# Fitting a nanobody to a surface of strands and helices

A surface that mixes oily side chains with exposed backbone asks two things of a binder: cover the oily parts, and find hydrogen-bond partners for the polar ones. Our target, a putative quinol monooxygenase from Acholeplasma (possibly one domain of it), poses this problem across neighboring strands and helices. The binder is a nanobody that reaches them through its CDR2 and CDR3 loops.

All structures here are computed, and each outcome comes from comparing predicted interfaces, with nothing measured.

Target: MNKFSLFGKFTVQEGKRDSMVEILLEAASSMKNLLECEIYLVNTSKDEPNTVYVYEVWSNENAHQESLTLE

Starting nanobody: QVQLQESGGGLVQAGGSLRLSCAASGTTLSINVVGWYRQAPGKERELVAGIARGDVTFYADSVKGRFTISRDNAKNTVYLQMNSLKPEDTAVYYCAVSRRVSASFLTNPAYWGQGTQVTVSS

The predicted pose of the binder on its target:
């Protein structure tokens, strides 16, 4: 069975990258009780001061799709 | 039921400006992540700009410095100010919303509007 994985790149307004990281980690925390969200990584690099990368692994695509509308 | 209504599209000459609006009902845009996307003929739909909680914004590299996304919480409306328009900006522009920003927001937000045509002539 194949896992469902996602990779994304955000180019954030200057000076707000740390705020975007906090927002992304808050989203991950809102999903912490979902066993289907297996990996949620937020990465930055000094060489790209306005960029945030996100890597997600979900046990299946349906679980990911349902998470998009959770309160 | 979430509904998103775009307006403000039209025909404009290169170098001109347009302001798109996205009015929402059935959801409160201030607590969501909202994005503008565009789809040119024969191309895939792409994120143009997004605005998250606290008015943190992000942009596609192709429009950075020319487009500005903003939000008016009292009107439950998000705007896209498009300046210095080019013929390659011609597309149908869509507003979309999700509860949370994630990798999937770049391509698969939860709810879409109907779209508004922007045509930039040379």
């Amino acid at each position: 069975m194949n896992k469902f994985s996602l990779f994304g790149k955000f180019t954030v307004q200057e000076g707000k990258r740390d705020s975007m990281v906090e927002i992304l980690l808050e989203a991950a925390s809102s999903m912490k009780n979902l066993l289907e969200c297996e990996i949620y990584l937020v990465n930055t690099s000094k060489d790209e001061p306005n960029t945030v990368y996100v890597y997600e692994v979900w046990s299946n695509e349906n679980a990911h799709q349902e998470s998009l509308t959770l309160e | 039921q979430v509904q998103l209504q775009e307006s403000g599209g039209g025909l404009v000459q290169a170098g001109g400006s347009l302001r798109l609006s996205c009015a929402a009902s059935g959801t409160t845009l201030s607590i969501n992540v909202v994005g503008w996307y565009r789809q040119a003929p024969g191309k895939e739909r792409e994120l143009v700009a997004g605005i998250a909680r606290g008015d943190v914004t992000f942009y596609a590299d192709s429009v950075k410095g020319r487009f500005t996304i903003s939000r008016d919480n009292a009107k439950n409306t998000v705007y896209l100010q498009m300046n210095s328009l080019k013929p390659e900006d011609t597309a149908v522009y869509y507003c979309a919303v999700s509860r949370r920003v994630s990798a999937s927001f770049l391509t698969n937000p939860a709810y879409w509007g109907q779209g508004t045509q922007v045509t930039v002539s040379s």

Numbering runs sequentially along each chain, without an antibody scheme. Each round mutates the best nanobody so far, called the reference.

## 1. What do methionine at 55 and tyrosine at 104 do?

We change D to M at position 55 in CDR2 and S to Y at position 104 in CDR3. D55 only grazes target Q13, while S104 hydrogen-bonds to target H64.

The prediction is about level, so the reference stays. M55 remains peripheral. Y104 lies against target F4, L6, H64, Q65 and L68 and hydrogen-bonds to E61 and Q65, but the added contact brings no net gain.

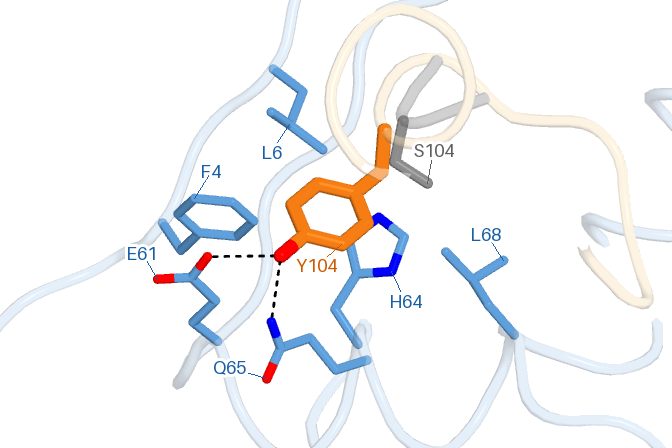
S to Y at position 104 near target L6, H64 and Q65, with the old side chain gray, the new one orange and target residues blue. Only one of the repeated predictions is pictured each time, with dashes for its possible hydrogen bonds; the discussion ignores those that don't recur across predictions.

## 2. What if two CDR3 alanines grow?

The mutations are A to R at position 103 and A to L at position 110. A103 touches target L6, F7 and V54, and its backbone hydrogen-bonds to E56. A110 rests on target L68.

Neither design pulls ahead in the prediction. R103 keeps that packing and trades the bond to target E56 for one to F7's backbone, perhaps helped by its flexibility. L110 barely reaches target L68.

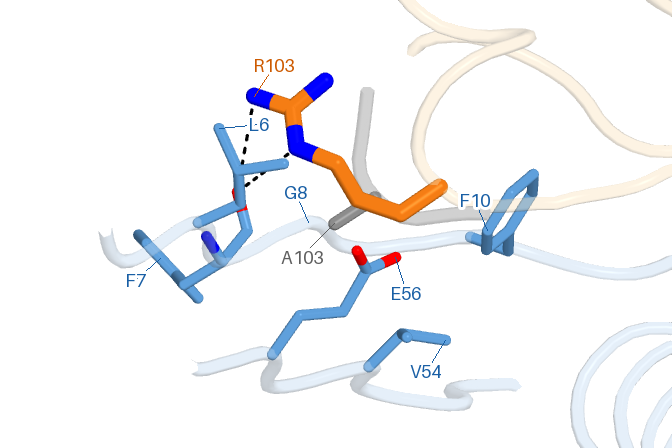
A to R at position 103 beside target F7, V54 and E56.

## 3. Does the charge at 99 matter?

We change R to M at position 99 in CDR3, where arginine touches target T69 and forms a salt bridge with E71.

Predicted binding is essentially unchanged. M99 simply leans on target E71, suggesting that the salt bridge contributes little here.

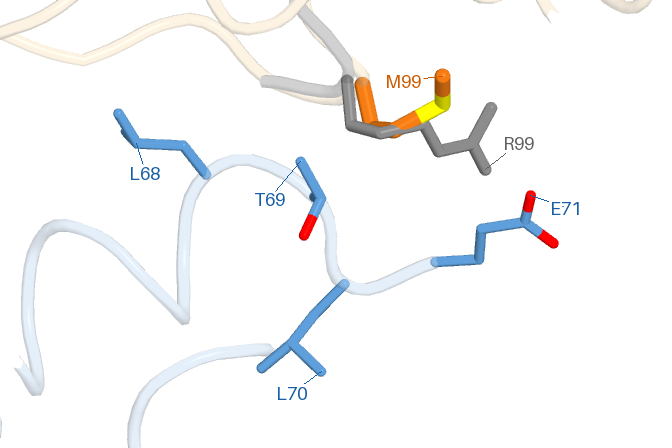
R to M at position 99 near target T69 and E71.

## 4. How do asparagine at 101 and proline at 111 fare?

In CDR3, we change V to N at position 101 and Y to P at position 111. V101 nestles against target F10, M20 and L24, with a backbone hydrogen bond to Y40. Y111 touches target T69.

The pair comes out far behind in the prediction. The nanobody shifts, N101 merely brushes target A27 and S30, and P111 has no steady contact. A polar amide probably suits the oily patch poorly, though proline may share the blame.

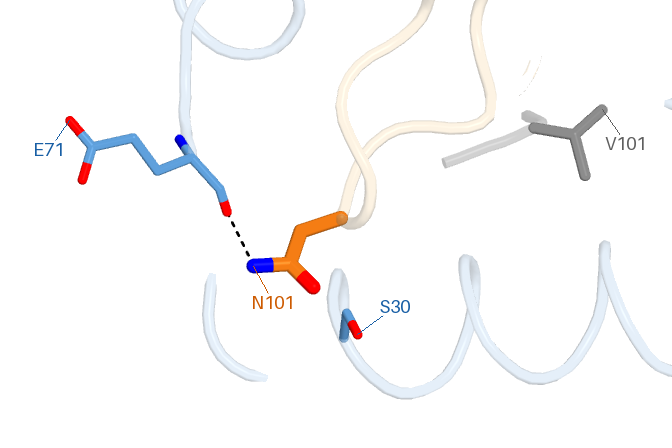
V to N at position 101 near target S30 and E71, with the old binder laid onto the new pose.

## 5. How does size matter at 56?

We change V to A at position 56 in CDR2. The valine covers target M20 and I23.

This is a poorer predicted binder. A56 hardly reaches target I23, and binder T57 loses a backbone hydrogen bond to target Q13. Valine's two extra carbons likely both cover the helix and steady the loop.

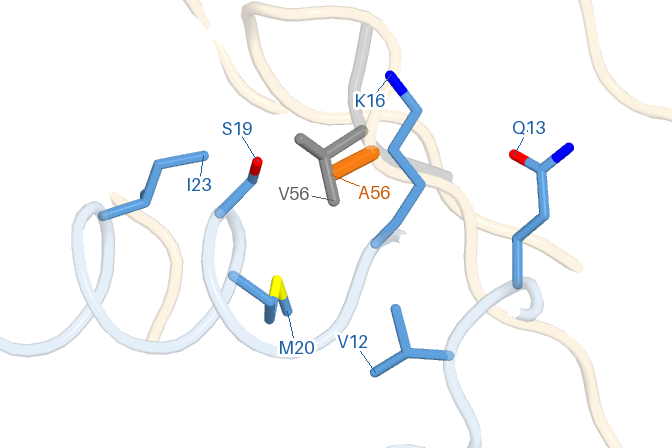
V to A at position 56 beside target M20 and I23.

## 6. What about tyrosine at 58 and proline at 103?

We combine F to Y at position 58 with A to P at position 103. F58, in CDR2, lies on target F10 and M20, while A103 makes its backbone bond to target E56.

The design falls behind in the prediction. Y58 only skims target F10 and T11, and binder Y59 loses its backbone pairing with target T11. P103 packs against the strands but has no backbone NH to donate. Either mutation could be responsible.

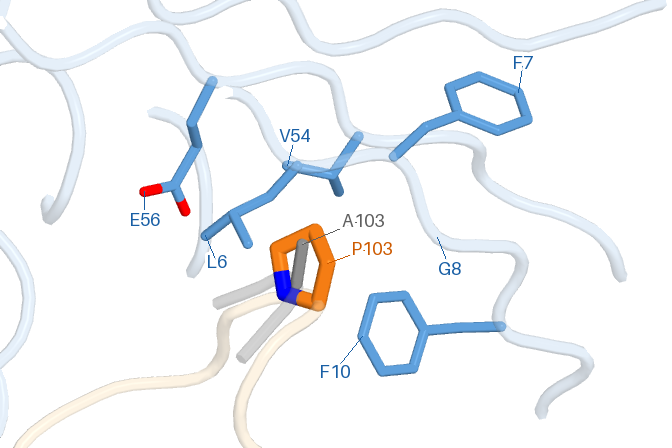
A to P at position 103 beside target F7, V54 and E56.

## 7. What do phenylalanine at 101 and isoleucine at 106 change?

We try V to F at position 101 and L to I at position 106. V101 sits on target F10, M20 and L24, and L106, also in CDR3, lies along target G8, K9 and F10.

The prediction is roughly a tie, and neither mutation is kept. F101 retains valine's partners, while I106 lets go of target K9. A tie can mean two neutral changes or two that cancel.

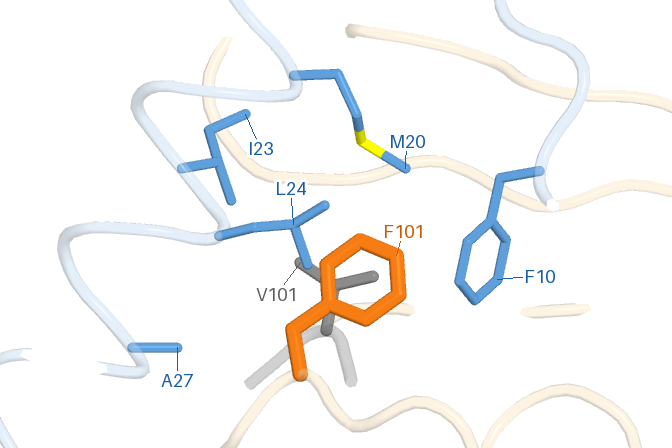
V to F at position 101 among target F10, M20 and L24.

## 8. Does 104 need a hydrogen bond?

We change S to I at position 104, removing the hydroxyl from a residue that bonds to target H64.

The design keeps pace with the reference in the prediction. I104 rests on target L6, H64 and L68, so nonpolar contact may substitute for the bond.

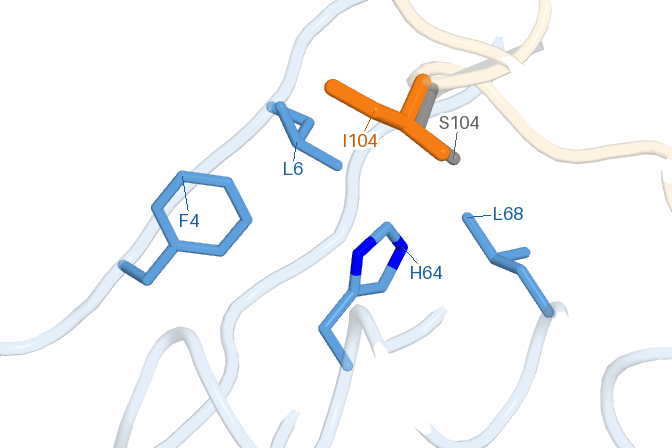
S to I at position 104 near target L6, H64 and L68.

## 9. What does phenylalanine at 101 do alone?

The only mutation is V to F at position 101, where valine meets target F10, M20 and L24.

It comes out ahead in the prediction and becomes the reference. F101 keeps those partners and the backbone bond to target Y40, while binder R100 and S102 gain hydrogen bonds, including to target S30 and E56 respectively. The ring probably fills the oily patch more fully. By inference, isoleucine at 106 offset this benefit in round 7.

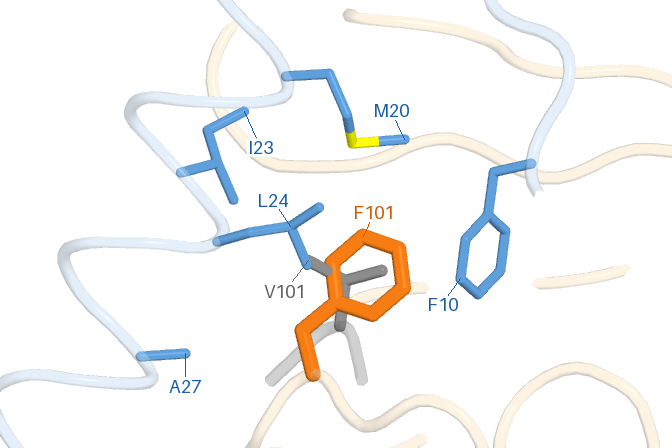
V to F at position 101 beside target F10, M20, I23 and L24.

## 10. How does isoleucine sit at 103?

We change A to I at position 103, where alanine tucks against target L6, F7 and V54.

The result is a much poorer predicted binder. I103 keeps the backbone bond to target E56 and reaches G8 and F10, but binder R99 loses contacts with target L68 and T69. Unlike flexible arginine, a side chain branched next to the backbone may push the loop out of place.

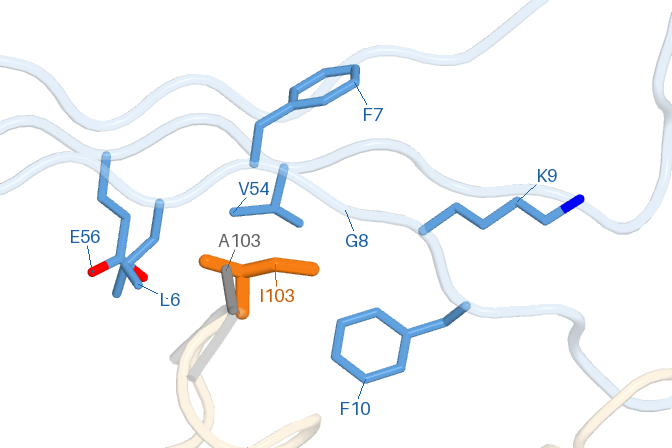
A to I at position 103 among target G8, F10, V54 and E56.

## 11. What does an amide do at 98?

We change S to N at position 98, a CDR3 residue that just brushes target L68.

The prediction hardly moves, and serine stays. N98 packs against target L68, but binder N108 loses a hydrogen bond to target Q65, possibly an even trade.

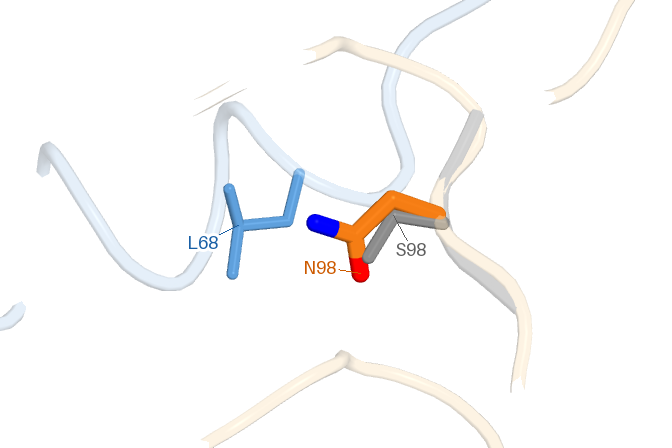
S to N at position 98 beside target L68.

## 12. Does a CDR1 position make a difference?

The mutation is L to S at position 29, where leucine has no steady contact with the target.

This is a better predicted binder and takes over as the reference. S29 has no steady contact either. Binder R99 gains contacts with target T69 and L70 while other CDR3 contacts disappear, so the cause is unclear and presumably indirect.

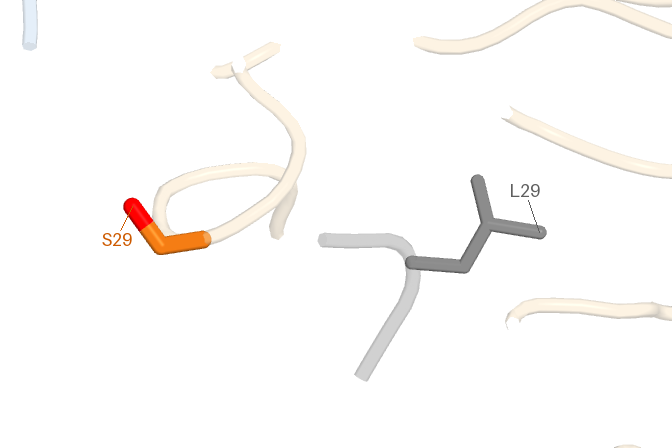
L to S at position 29, with the old binder laid onto the new pose and no target residue close enough to draw.

## 13. How do asparagine at 99 and tyrosine at 102 compare?

We change R to N at position 99 and S to Y at position 102. R99 engages target L68 through E71, and S102 hydrogen-bonds to target E56 and H64.

The prediction puts this pair far behind. N99 still bonds to the target backbone but loses L68 and E71. Y102 touches target M31, W58 and their neighbors and bonds to S67, giving up both of serine's bonds. The ring may crowd a small polar niche, although its effect is not isolated.

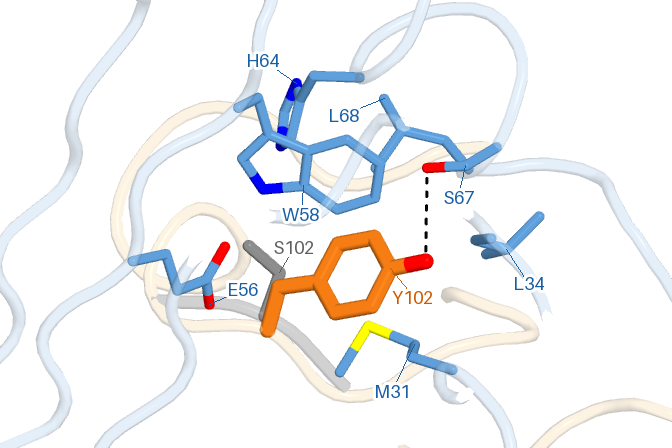
S to Y at position 102 among target M31, E56, W58 and H64.

## 14. What happens with aromatics at 103 and 108?

We change A to W at position 103 and N to Y at position 108. A103 touches target V54 and bonds to E56, while N108, in CDR3, grazes target Q65 and L68.

Predicted binding is much weaker. W103 spreads over the target's strands without the E56 bond, and Y108 meets target F4, H64 and L68. Binder A52 and V56 lose target I23, hinting that one or both rings disturb how the nanobody sits.

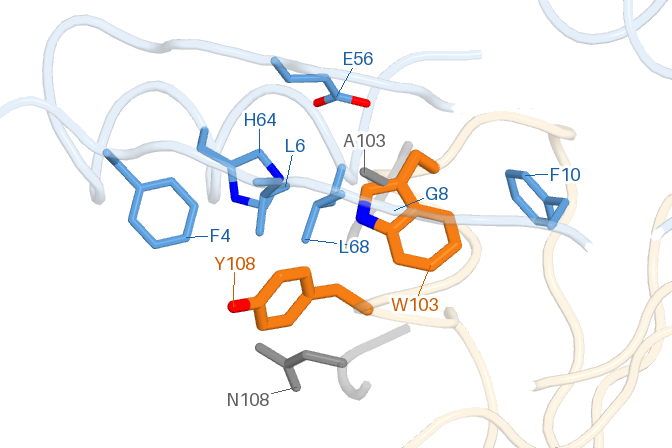
A to W at position 103 and N to Y at position 108, near target F4, F10, E56 and H64.

## 15. What does asparagine at 98 do in this background?

We repeat S to N at position 98, now with S29 present. S98 still only skims target L68.

This time it comes out behind in the prediction. N98 gets no firmer hold, and binder R99 loses target L70. The contacts explain little, but a mutation's effect seems to depend on its background.

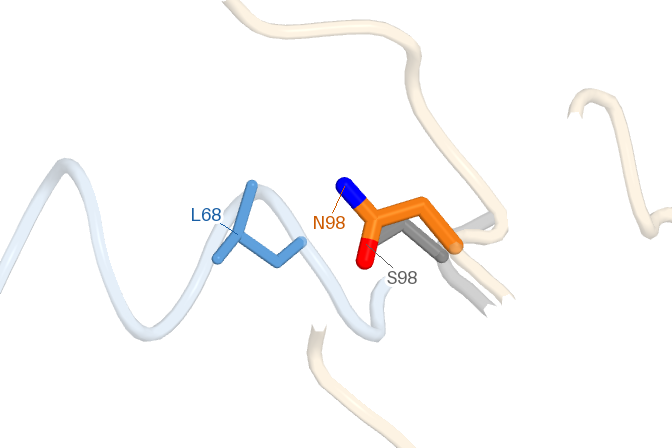
S to N at position 98 near target L68.

## 16. What about histidine at 100 and isoleucine at 106?

The mutations are R to H at position 100 and L to I at position 106. R100 hydrogen-bonds to target S30 and S67 and touches M31 and L70. L106 covers target G8 through F10.

Together they make a far poorer predicted binder. H100 is left touching target M31 and bonding to L70's backbone, and I106 again misses target K9. Histidine probably lacks arginine's reach between the helices, though isoleucine was already suspect.

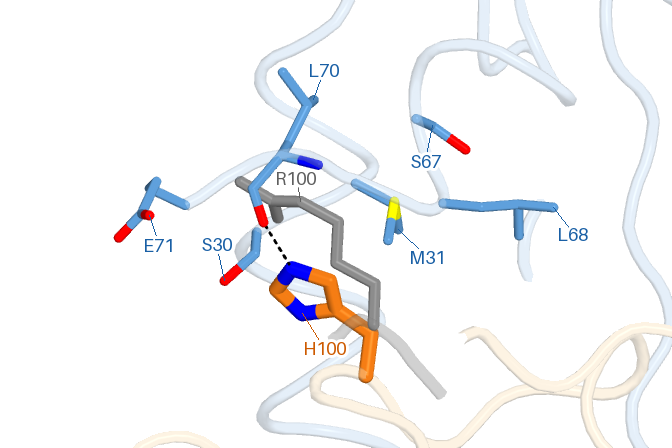
R to H at position 100 near target S30, M31, S67 and L70.

## 17. What do lysine at 32 and serine at 108 do?

We change N to K at position 32 in CDR1 and N to S at position 108. N32 has no steady target contact, and N108 lightly touches target Q65 and L68.

The pair comes out ahead in the prediction, and both are kept. K32 stays off the interface and S108 just grazes target L68. The contacts neither explain the gain nor show which mutation earns it.

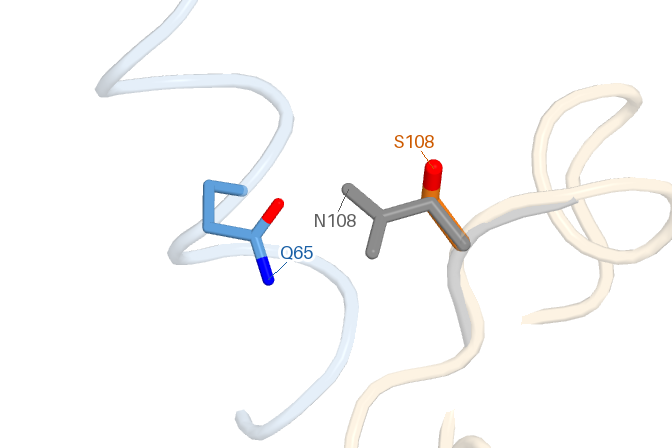
N to S at position 108 near target Q65.

## What does this target want from a binder?

The best design carries S29, K32, F101 and S108. It is a far better predicted binder than the start, with a confidently modelled interface.

Final nanobody: QVQLQESGGGLVQAGGSLRLSCAASGTTSSIKVVGWYRQAPGKERELVAGIARGDVTFYADSVKGRFTISRDNAKNTVYLQMNSLKPEDTAVYYCAVSRRFSASFLTSPAYWGQGTQVTVSS

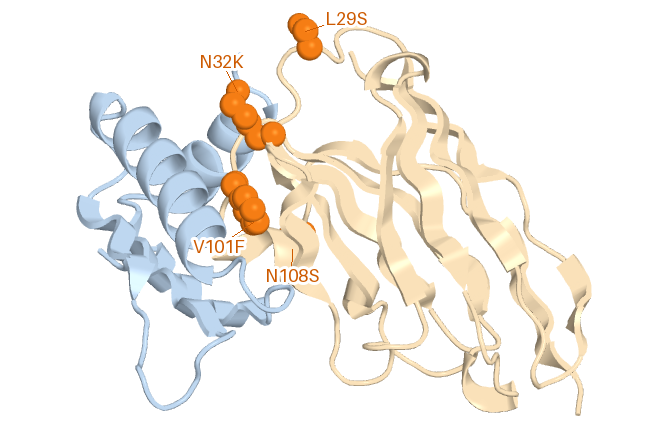
The final complex, with the target pale blue, the binder pale orange and side chains that differ from the start as orange spheres.

The predictions favor nonpolar cover for target F10, M20, I23 and L24, with phenylalanine at binder position 101 and valine over alanine at 56, alongside F58. Binder T57 and Y59 pair with the target backbone at Q13 and T11.

In CDR3, they favor keeping alanine at 103. With less certainty, since the mutations came in pairs, they favor a long hydrogen-bond donor at 100, a small polar residue at 102 and leucine at 106. Position 104 is tolerant, and the charge at 99 looks dispensable.

The predictions argue against branching at 103 and, more tentatively, against a polar residue at 101 or large rings at 102, 103 and 108. On this surface, touching more target residues does not by itself improve predicted binding.